# A nanobody at the acidic face of a HicB-like antitoxin

A single histidine, the only one in the target chain, sits on a helix beside a patch of strands and loops, with acidic side chains at either end of the site. The target was a HicB-like antitoxin domain protein from Rhodospirillales, and the binder was a 119-residue nanobody.

Target sequence: MNYTYAVVIETDDLGGFSAFFPDLPGCVGAGDSVEACFQDALDALALHLAGMIEDGDSLPAPTPLSDVEVDPDIQVAAILLASVPVTGRTMRVNITMDATLVAAIDGVTSNRSAWLADAALRALRSNR

Starting nanobody: QVQLVESGGGLVQPGGSLRLSCAASGFTIDRYFMYWVRQAPGKGPEWLSHMLPFGRSKKYTDSVKGRFTISRDNAKNTLYLQMNSLKPDDTAVYYCVASRGSLRRFAYWGQGTQVTVSS

Predicted structure:
Amino acid sequence: MNYTYAVVIETDDLGGFSAFFPDLPGCVGAGDSVEACFQDALDALALHLAGMIEDGDSLPAPTPLSDVEVDPDIQVAAILLASVPVTGRTMRVNITMDATLVAAIDGVTSNRSAWLADAALRALRSNR
Amino acid sequence: QVQLVESGGGLVQPGGSLRLSCAASGFTIDRYFMYWVRQAPGKGPEWLSHMLPFGRSKKYTDSVKGRFTISRDNAKNTLYLQMNSLKPDDTAVYYCVASRGSLRRFAYWGQGTQVTVSS
């Protein structure tokens, strides 16, 4: 399931870049270019959100990009939307399903569990 | 074995100063994001400050900006927090944390050191 948060990328005093998420204190990134810093921030975001879910915390509502306020002391290089799939802990579940449906699923995938998890995510996002 | 050990806490009067130290062992801090986090009685953890390797970028929460200074000495493998102009509201257990970008996952936490600001 993808979650999207605004990230602020700033220029540091040493010619590098750092990233922070206004909605997620303690989630940060760094790099020698905007692009490297953004990728590092995406990796950190995925870990941070997974950790919050594992800890049983609610994810904060994302601040819309247009509403992000930045301390005037910060030299902003970019304000971007960071969107990542959340990879939480997997758990073993046992289900009962129509055998004809299972065969159809196996006909289009070599990994039944991954296919089902992806289908459930799509259904949750579509139906609210 | 990875450890972070905080020291330097204690009782101090309002307006006083303390310097906290965090000695790391089992890893080198030069490649980690380093943090100070505090937890007051009955409250959740509060991020105070973080620092990139080699002191490049430093950030502070508004309530401590201008009063607290984060620094590190990579040769001693040690992180510091200089706390000036201390207020009773600064009373908390202070934690040193090391991570690869998140306080929530794969972060190493110290045991904490108590700071009490009281007249």

All structures here were predicted, and every outcome came from comparing computed interfaces, with nothing measured. Numbering is sequential along each chain and follows no antibody scheme.

In the starting model, the nanobody's CDR3 formed backbone hydrogen bonds with target G26 and V28 and lay against the helix bearing H48. CDR1 and CDR2 covered the adjoining strands. Each step was compared with the parent sequence, the best design up to that point.

## Step 1: L103Y

The bottom line on L103Y was that predicted binding stayed about the same. L103, in CDR3, had rested on target G26 and shared a backbone hydrogen bond with it. Tyrosine lost the bond but kept the contact and reached target H48, perhaps an even trade. The parent sequence was retained.

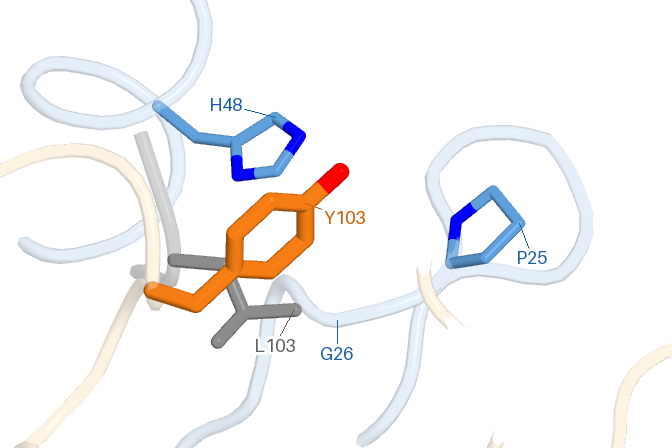
L103Y near target P25, G26 and H48, with the old side chain in gray, the new one in orange and target residues in blue. The close-ups each come from a single predicted structure, whose polar contacts are dashed; the discussion ignores those that don't recur across predictions.

## Step 2: F33Y, S57D, R105Y, F106Y

With F33Y, S57D, R105Y and F106Y applied, the parent sequence was expected to remain the better binder, and it was kept. The variant could not be placed reliably. R105Y removed a salt bridge to target E54, S57D put an acid near target E10, and the other changes added hydroxyls to rings lying against the target. Any of these could have contributed.

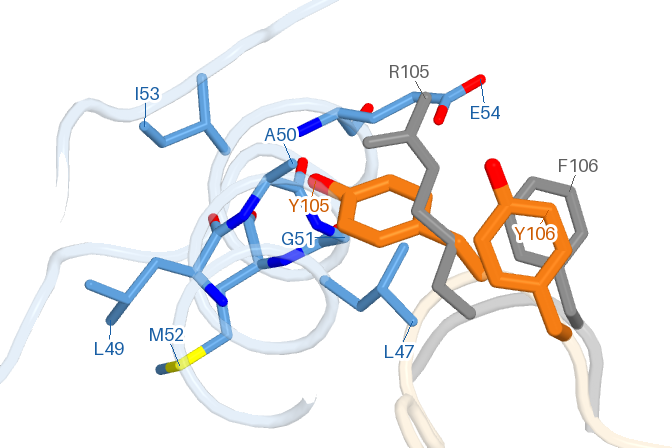
R105Y and F106Y laid onto the earlier pose, near target L47, G51 and E54.

## Step 3: L52Y, S57D, G101F, R105Y

The variant carrying L52Y, S57D, G101F and R105Y was predicted to associate less readily than the parent sequence, and was dropped. Its placement was uncertain. Besides repeating two charge changes, it enlarged L52, which touched target S18, and G101, whose backbone paired with target V28. Crowding was plausible, but no change was isolated.

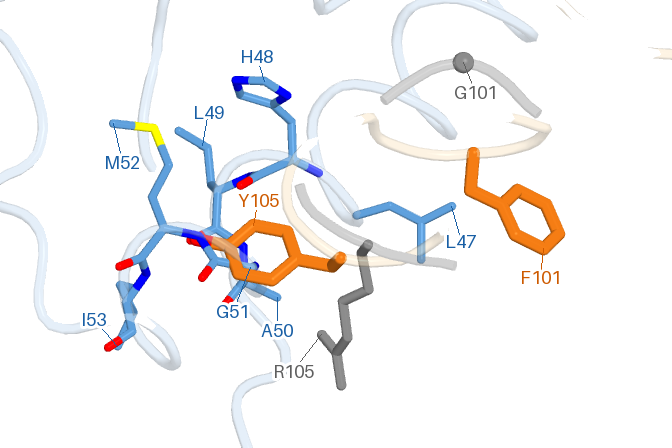
R105Y and G101F laid onto the earlier pose, near target L47, H48 and G51.

## Step 4: K58I

In the K58I variant, computed recognition of the target was better. Neither side chain at this CDR2 position touched the target consistently, so contacts did not explain the gain. Isoleucine favors extended backbone and may have steadied the neighboring binder residues. K58I joined the parent sequence.

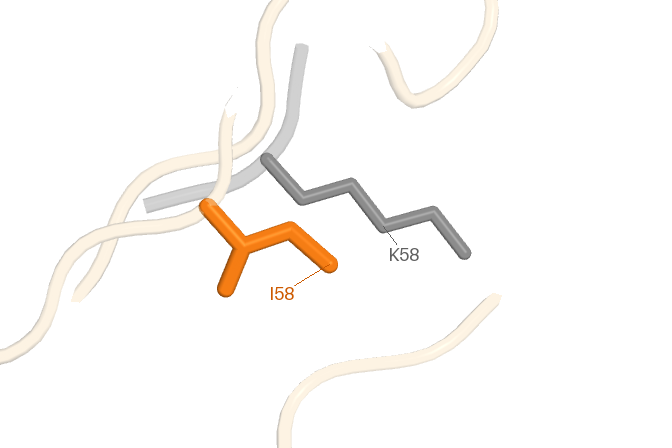
K58I, with no target residue close enough to be drawn.

## Step 5: F54G

F54G rendered the nanobody a stronger predicted binder and was carried forward. The CDR2 phenylalanine had only grazed target L14, as did the glycine. Nearby, however, binder R56 came to rest on L14 and binder S57 gained a hydrogen bond to target S18. Removing the ring probably let the loop settle closer.

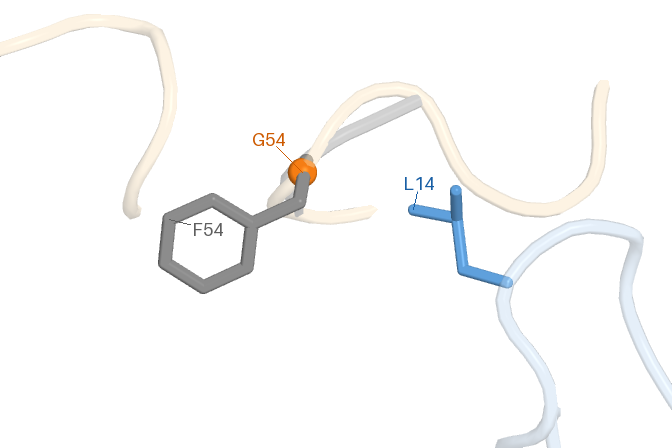
F54G beside target L14, with the old binder laid onto the new pose.

## Step 6: L52Q, G54F, R100D, A107L

For L52Q, G54F, R100D and A107L, the net result was far poorer predicted binding, with no dependable arrangement of the complex. G54F undid the previous gain, and glutamine replaced a leucine touching target S18 and V28. In CDR3, R100 had only brushed target R122 and A107 had no regular partner. The causes could not be separated, and the parent sequence stood.

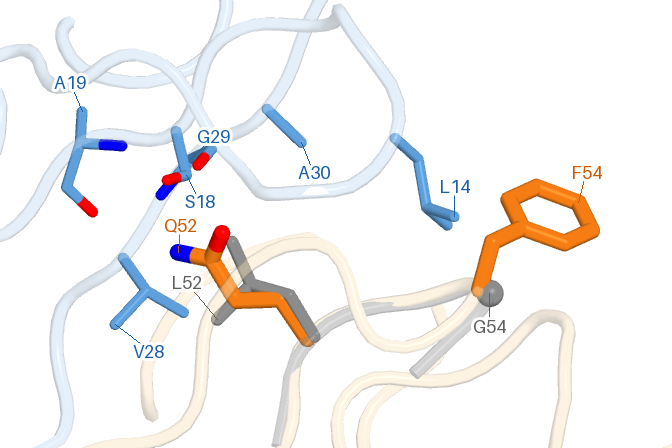
L52Q and G54F laid onto the earlier pose, near target L14, S18 and V28.

## Step 7: Y35L

Once Y35L was made, the parent sequence was expected to outperform the variant by far. Y35, in CDR1, had lain against target G26 and hydrogen-bonded to its backbone. Leucine is shorter and has no hydroxyl, and the variant found no reliable fit. This parent apparently depended on the tyrosine, which was kept.

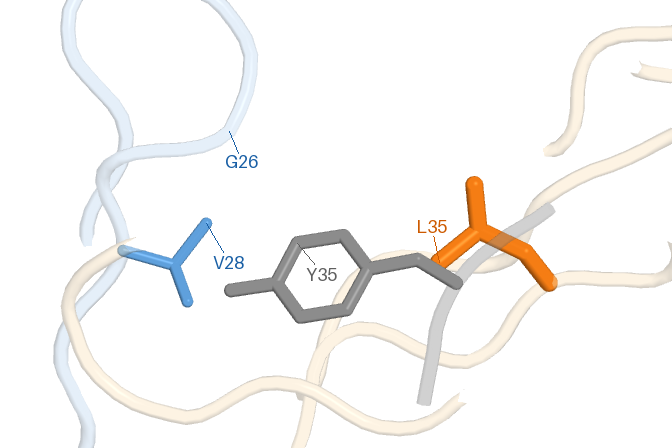
Y35L near target G26 and V28.

## Step 8: H50V

The H50V variant was modelled as associating far less readily and was rejected. H50, in CDR2, had leaned on target V28, whereas valine merely skimmed F20 and P25. The nanobody shifted: its L52 left V28, and its R56 exchanged a salt bridge with target D12 for one with D13. Valine was probably too small to fill the space against the strands.

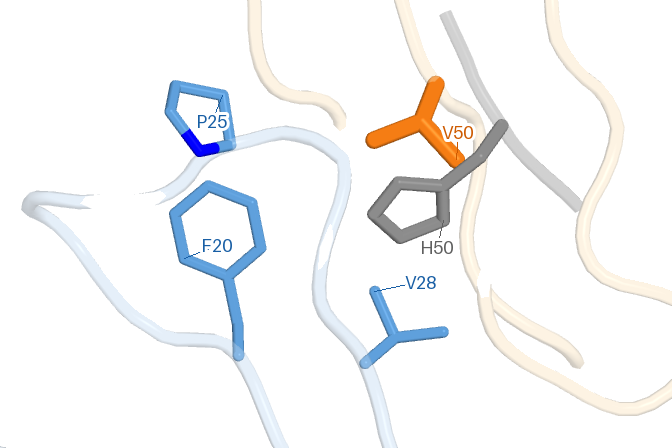
H50V near target F20, P25 and V28.

## Step 9: Y35R, G54S, G101K, L103P

With Y35R, G54S, G101K and L103P, predicted recognition was far poorer and the binding geometry unresolved. Binder Y35, G101 and L103 had all hydrogen-bonded to the target backbone at G26 or V28, while G54 barely reached L14. Proline lacks an amide hydrogen, and long charged side chains may have fitted badly here, though neither idea was tested alone. The set was discarded.

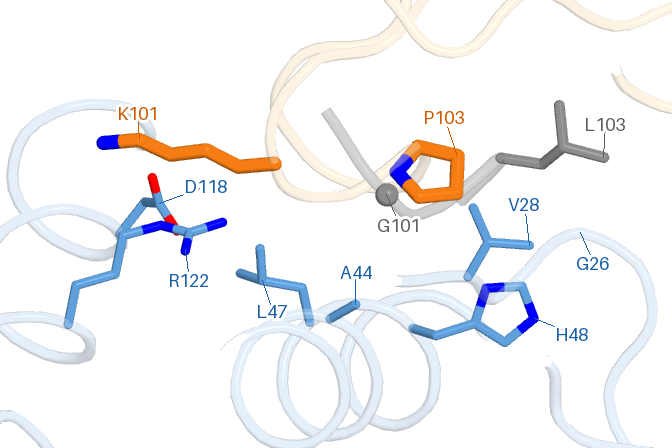
G101K and L103P laid onto the earlier pose, near target G26, V28 and H48.

## Step 10: R56Y

R56Y rendered the nanobody far less potent in predicted binding, leaving its position uncertain. This CDR2 arginine had touched target L14 and formed a salt bridge with D12. Tyrosine offered bulk without charge, probably a poor match for a loop with consecutive aspartates. Arginine stayed.

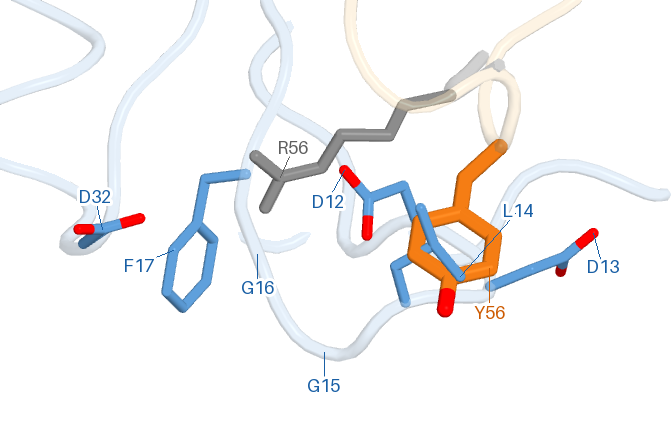
R56Y laid onto the earlier pose, near target D12, D13 and L14.

## Step 11: R56M, S57G, R100M, L103K

The verdict on R56M, S57G, R100M and L103K was far weaker computed binding, without a trustworthy pose. Methionine could not keep the salt bridge to target D12, glycine lacked the serine hydroxyl available to E10 and S18, and lysine brought charge beside G26. R100 had been marginal to the interface. No single cause could be assigned, and none was adopted.

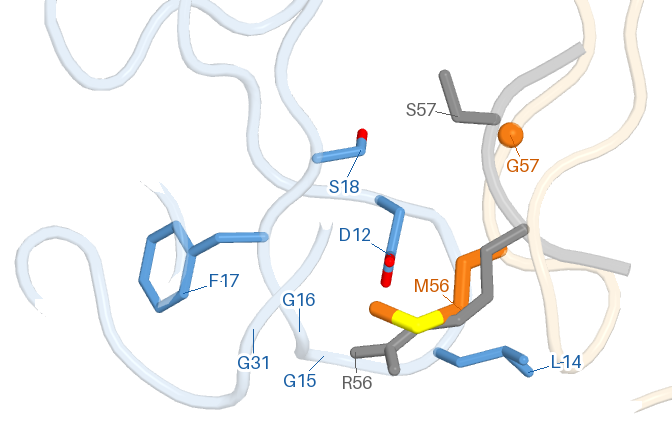
R56M and S57G laid onto the earlier pose, near target D12, L14 and S18.

## Step 12: S102D

Introducing S102D left the parent sequence the far better predicted binder, so serine was retained. S102, in CDR3, had nestled against target H48 and hydrogen-bonded to it. The variant had no convincing placement. A carboxylate is larger and costlier to shield from water, and probably suited neither the close fit nor the acidic target.

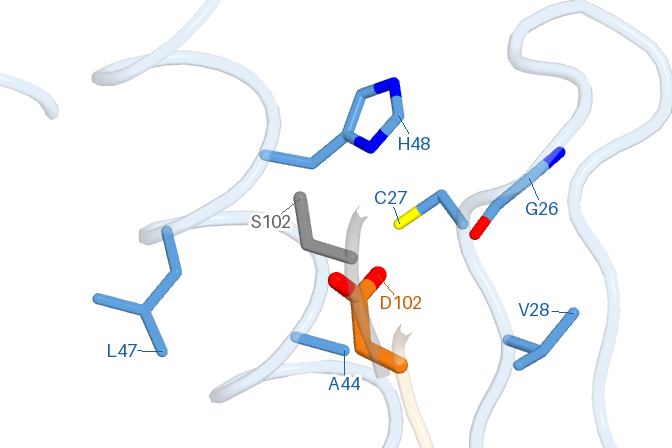
S102D near target V28, A44, L47 and H48.

## Step 13: F106M

The F106M variant was predicted to engage the target far less readily and was set aside. In the parent sequence, this CDR3 ring lay against target L47, A114 and D118. Methionine held no lasting contact, suggesting that a flexible hydrophobic chain could not replace a broad, rigid face.

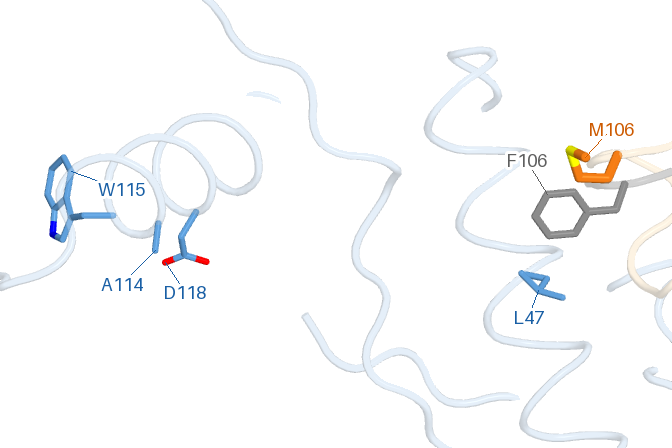
F106M near target L47, A114, W115 and D118.

## Step 14: K59T

In the K59T variant, modelled recognition was far poorer, and no secure pose emerged. K59, in CDR2, had formed a salt bridge with target E10 while lying along F20 and I74. Threonine has neither the charge nor the reach, which probably accounted for the loss. Lysine remained.

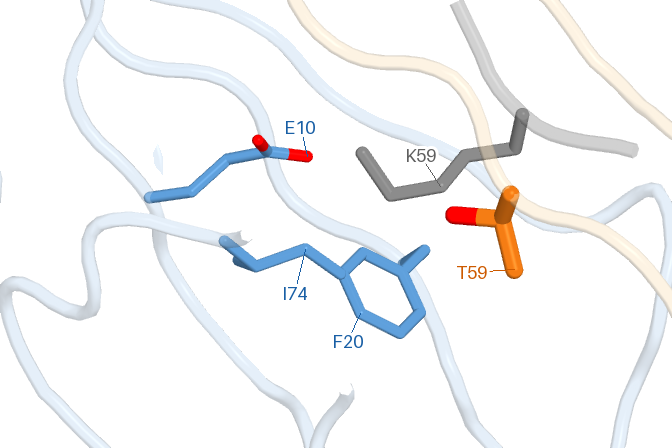
K59T near target E10, F20 and I74.

## Step 15: L103F

L103F made the nanobody a far weaker predicted binder and was not kept. Like tyrosine in step 1, phenylalanine touched target G26 and H48 but lost the backbone bond. Binder W47 gained contact with G26, while R56 left target L14 and S57 lost its bond to S18. Those CDR2 contacts had arisen after step 1, which may explain the different outcomes, although the local contacts did not.

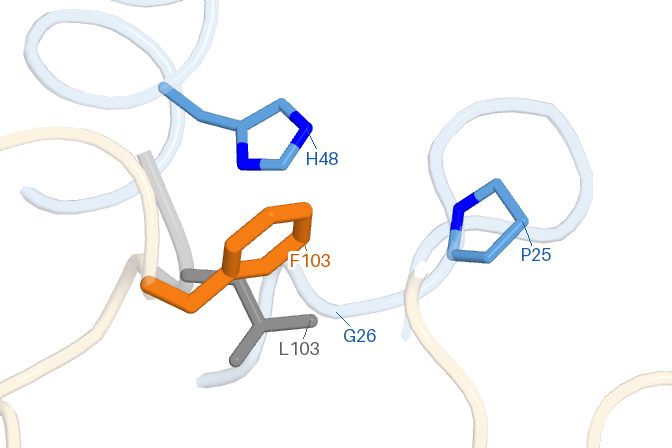
L103F near target P25, G26 and H48.

## Step 16: I29F, R31S, Y35L, L52S

Taken together, I29F, R31S, Y35L and L52S gave far better predicted binding, and all were adopted. CDR1 positions 29 and 31 had no consistent target contact before or after. L35 only grazed target G26, while S52 traded leucine's contacts with S18 and V28 for a hydrogen bond to D12.

The nanobody shifted. Its F33 moved from target A30 to S18, and its H50 from V28 to F20. The G54 backbone bonded to target D12, while R56 lost its salt bridge there. Y35L had been very costly alone, so its effect evidently depended on the accompanying changes. A small polar residue at 52 may have let CDR2 close around D12, but no change could be credited individually.

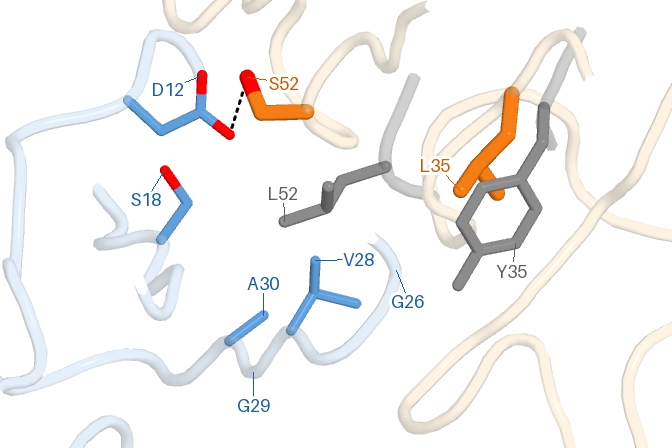
L52S and Y35L near target D12, S18, G26 and V28.

## What the target wants from a binder

The best design carried I29F, R31S, Y35L, L52S, F54G and K58I. It was predicted to bind far better than the starting nanobody, with a confidently modelled interface.

Final nanobody: QVQLVESGGGLVQPGGSLRLSCAASGFTFDSYFMLWVRQAPGKGPEWLSHMSPGGRSIKYTDSVKGRFTISRDNAKNTLYLQMNSLKPDDTAVYYCVASRGSLRRFAYWGQGTQVTVSS

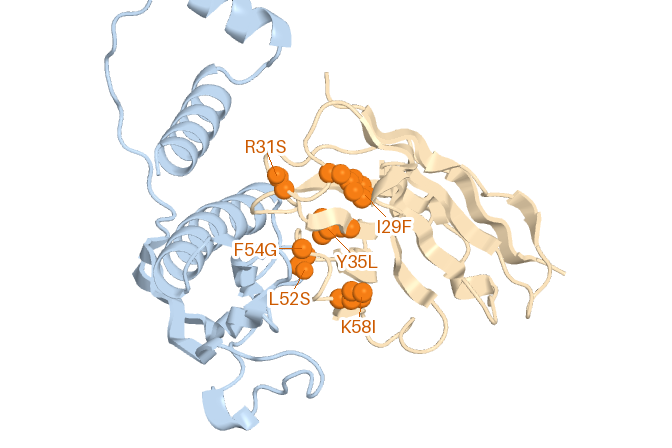
The final complex, with the target in pale blue, the binder in pale orange and side chains that differ from the start as orange spheres.

The predictions favored positive side chains at both acidic ends of the site. Binder K59 paired with target E10 and R56 with D13, while R104 and R105 met E54, D55 and D57, although those two arginines were never changed alone. Target D12 accepted hydrogen bonds from binder S52 and the backbone of residues 54 to 56, in keeping with a compact CDR2 loop.

In the middle, the models favored binder G101 and L103 pairing with the target backbone at V28 and G26, and a small neutral S102 against H48. Binder rings covered the surrounding surfaces: F33 on target V28, H50 on F20 and F106 on L47.

The predictions argued against removing the charge at binder positions 56 or 59, shrinking H50, replacing the F106 ring with a flexible chain, or placing an acid at 102 or phenylalanine at 54 or 103. They favored leucine at 35 only together with its companion changes.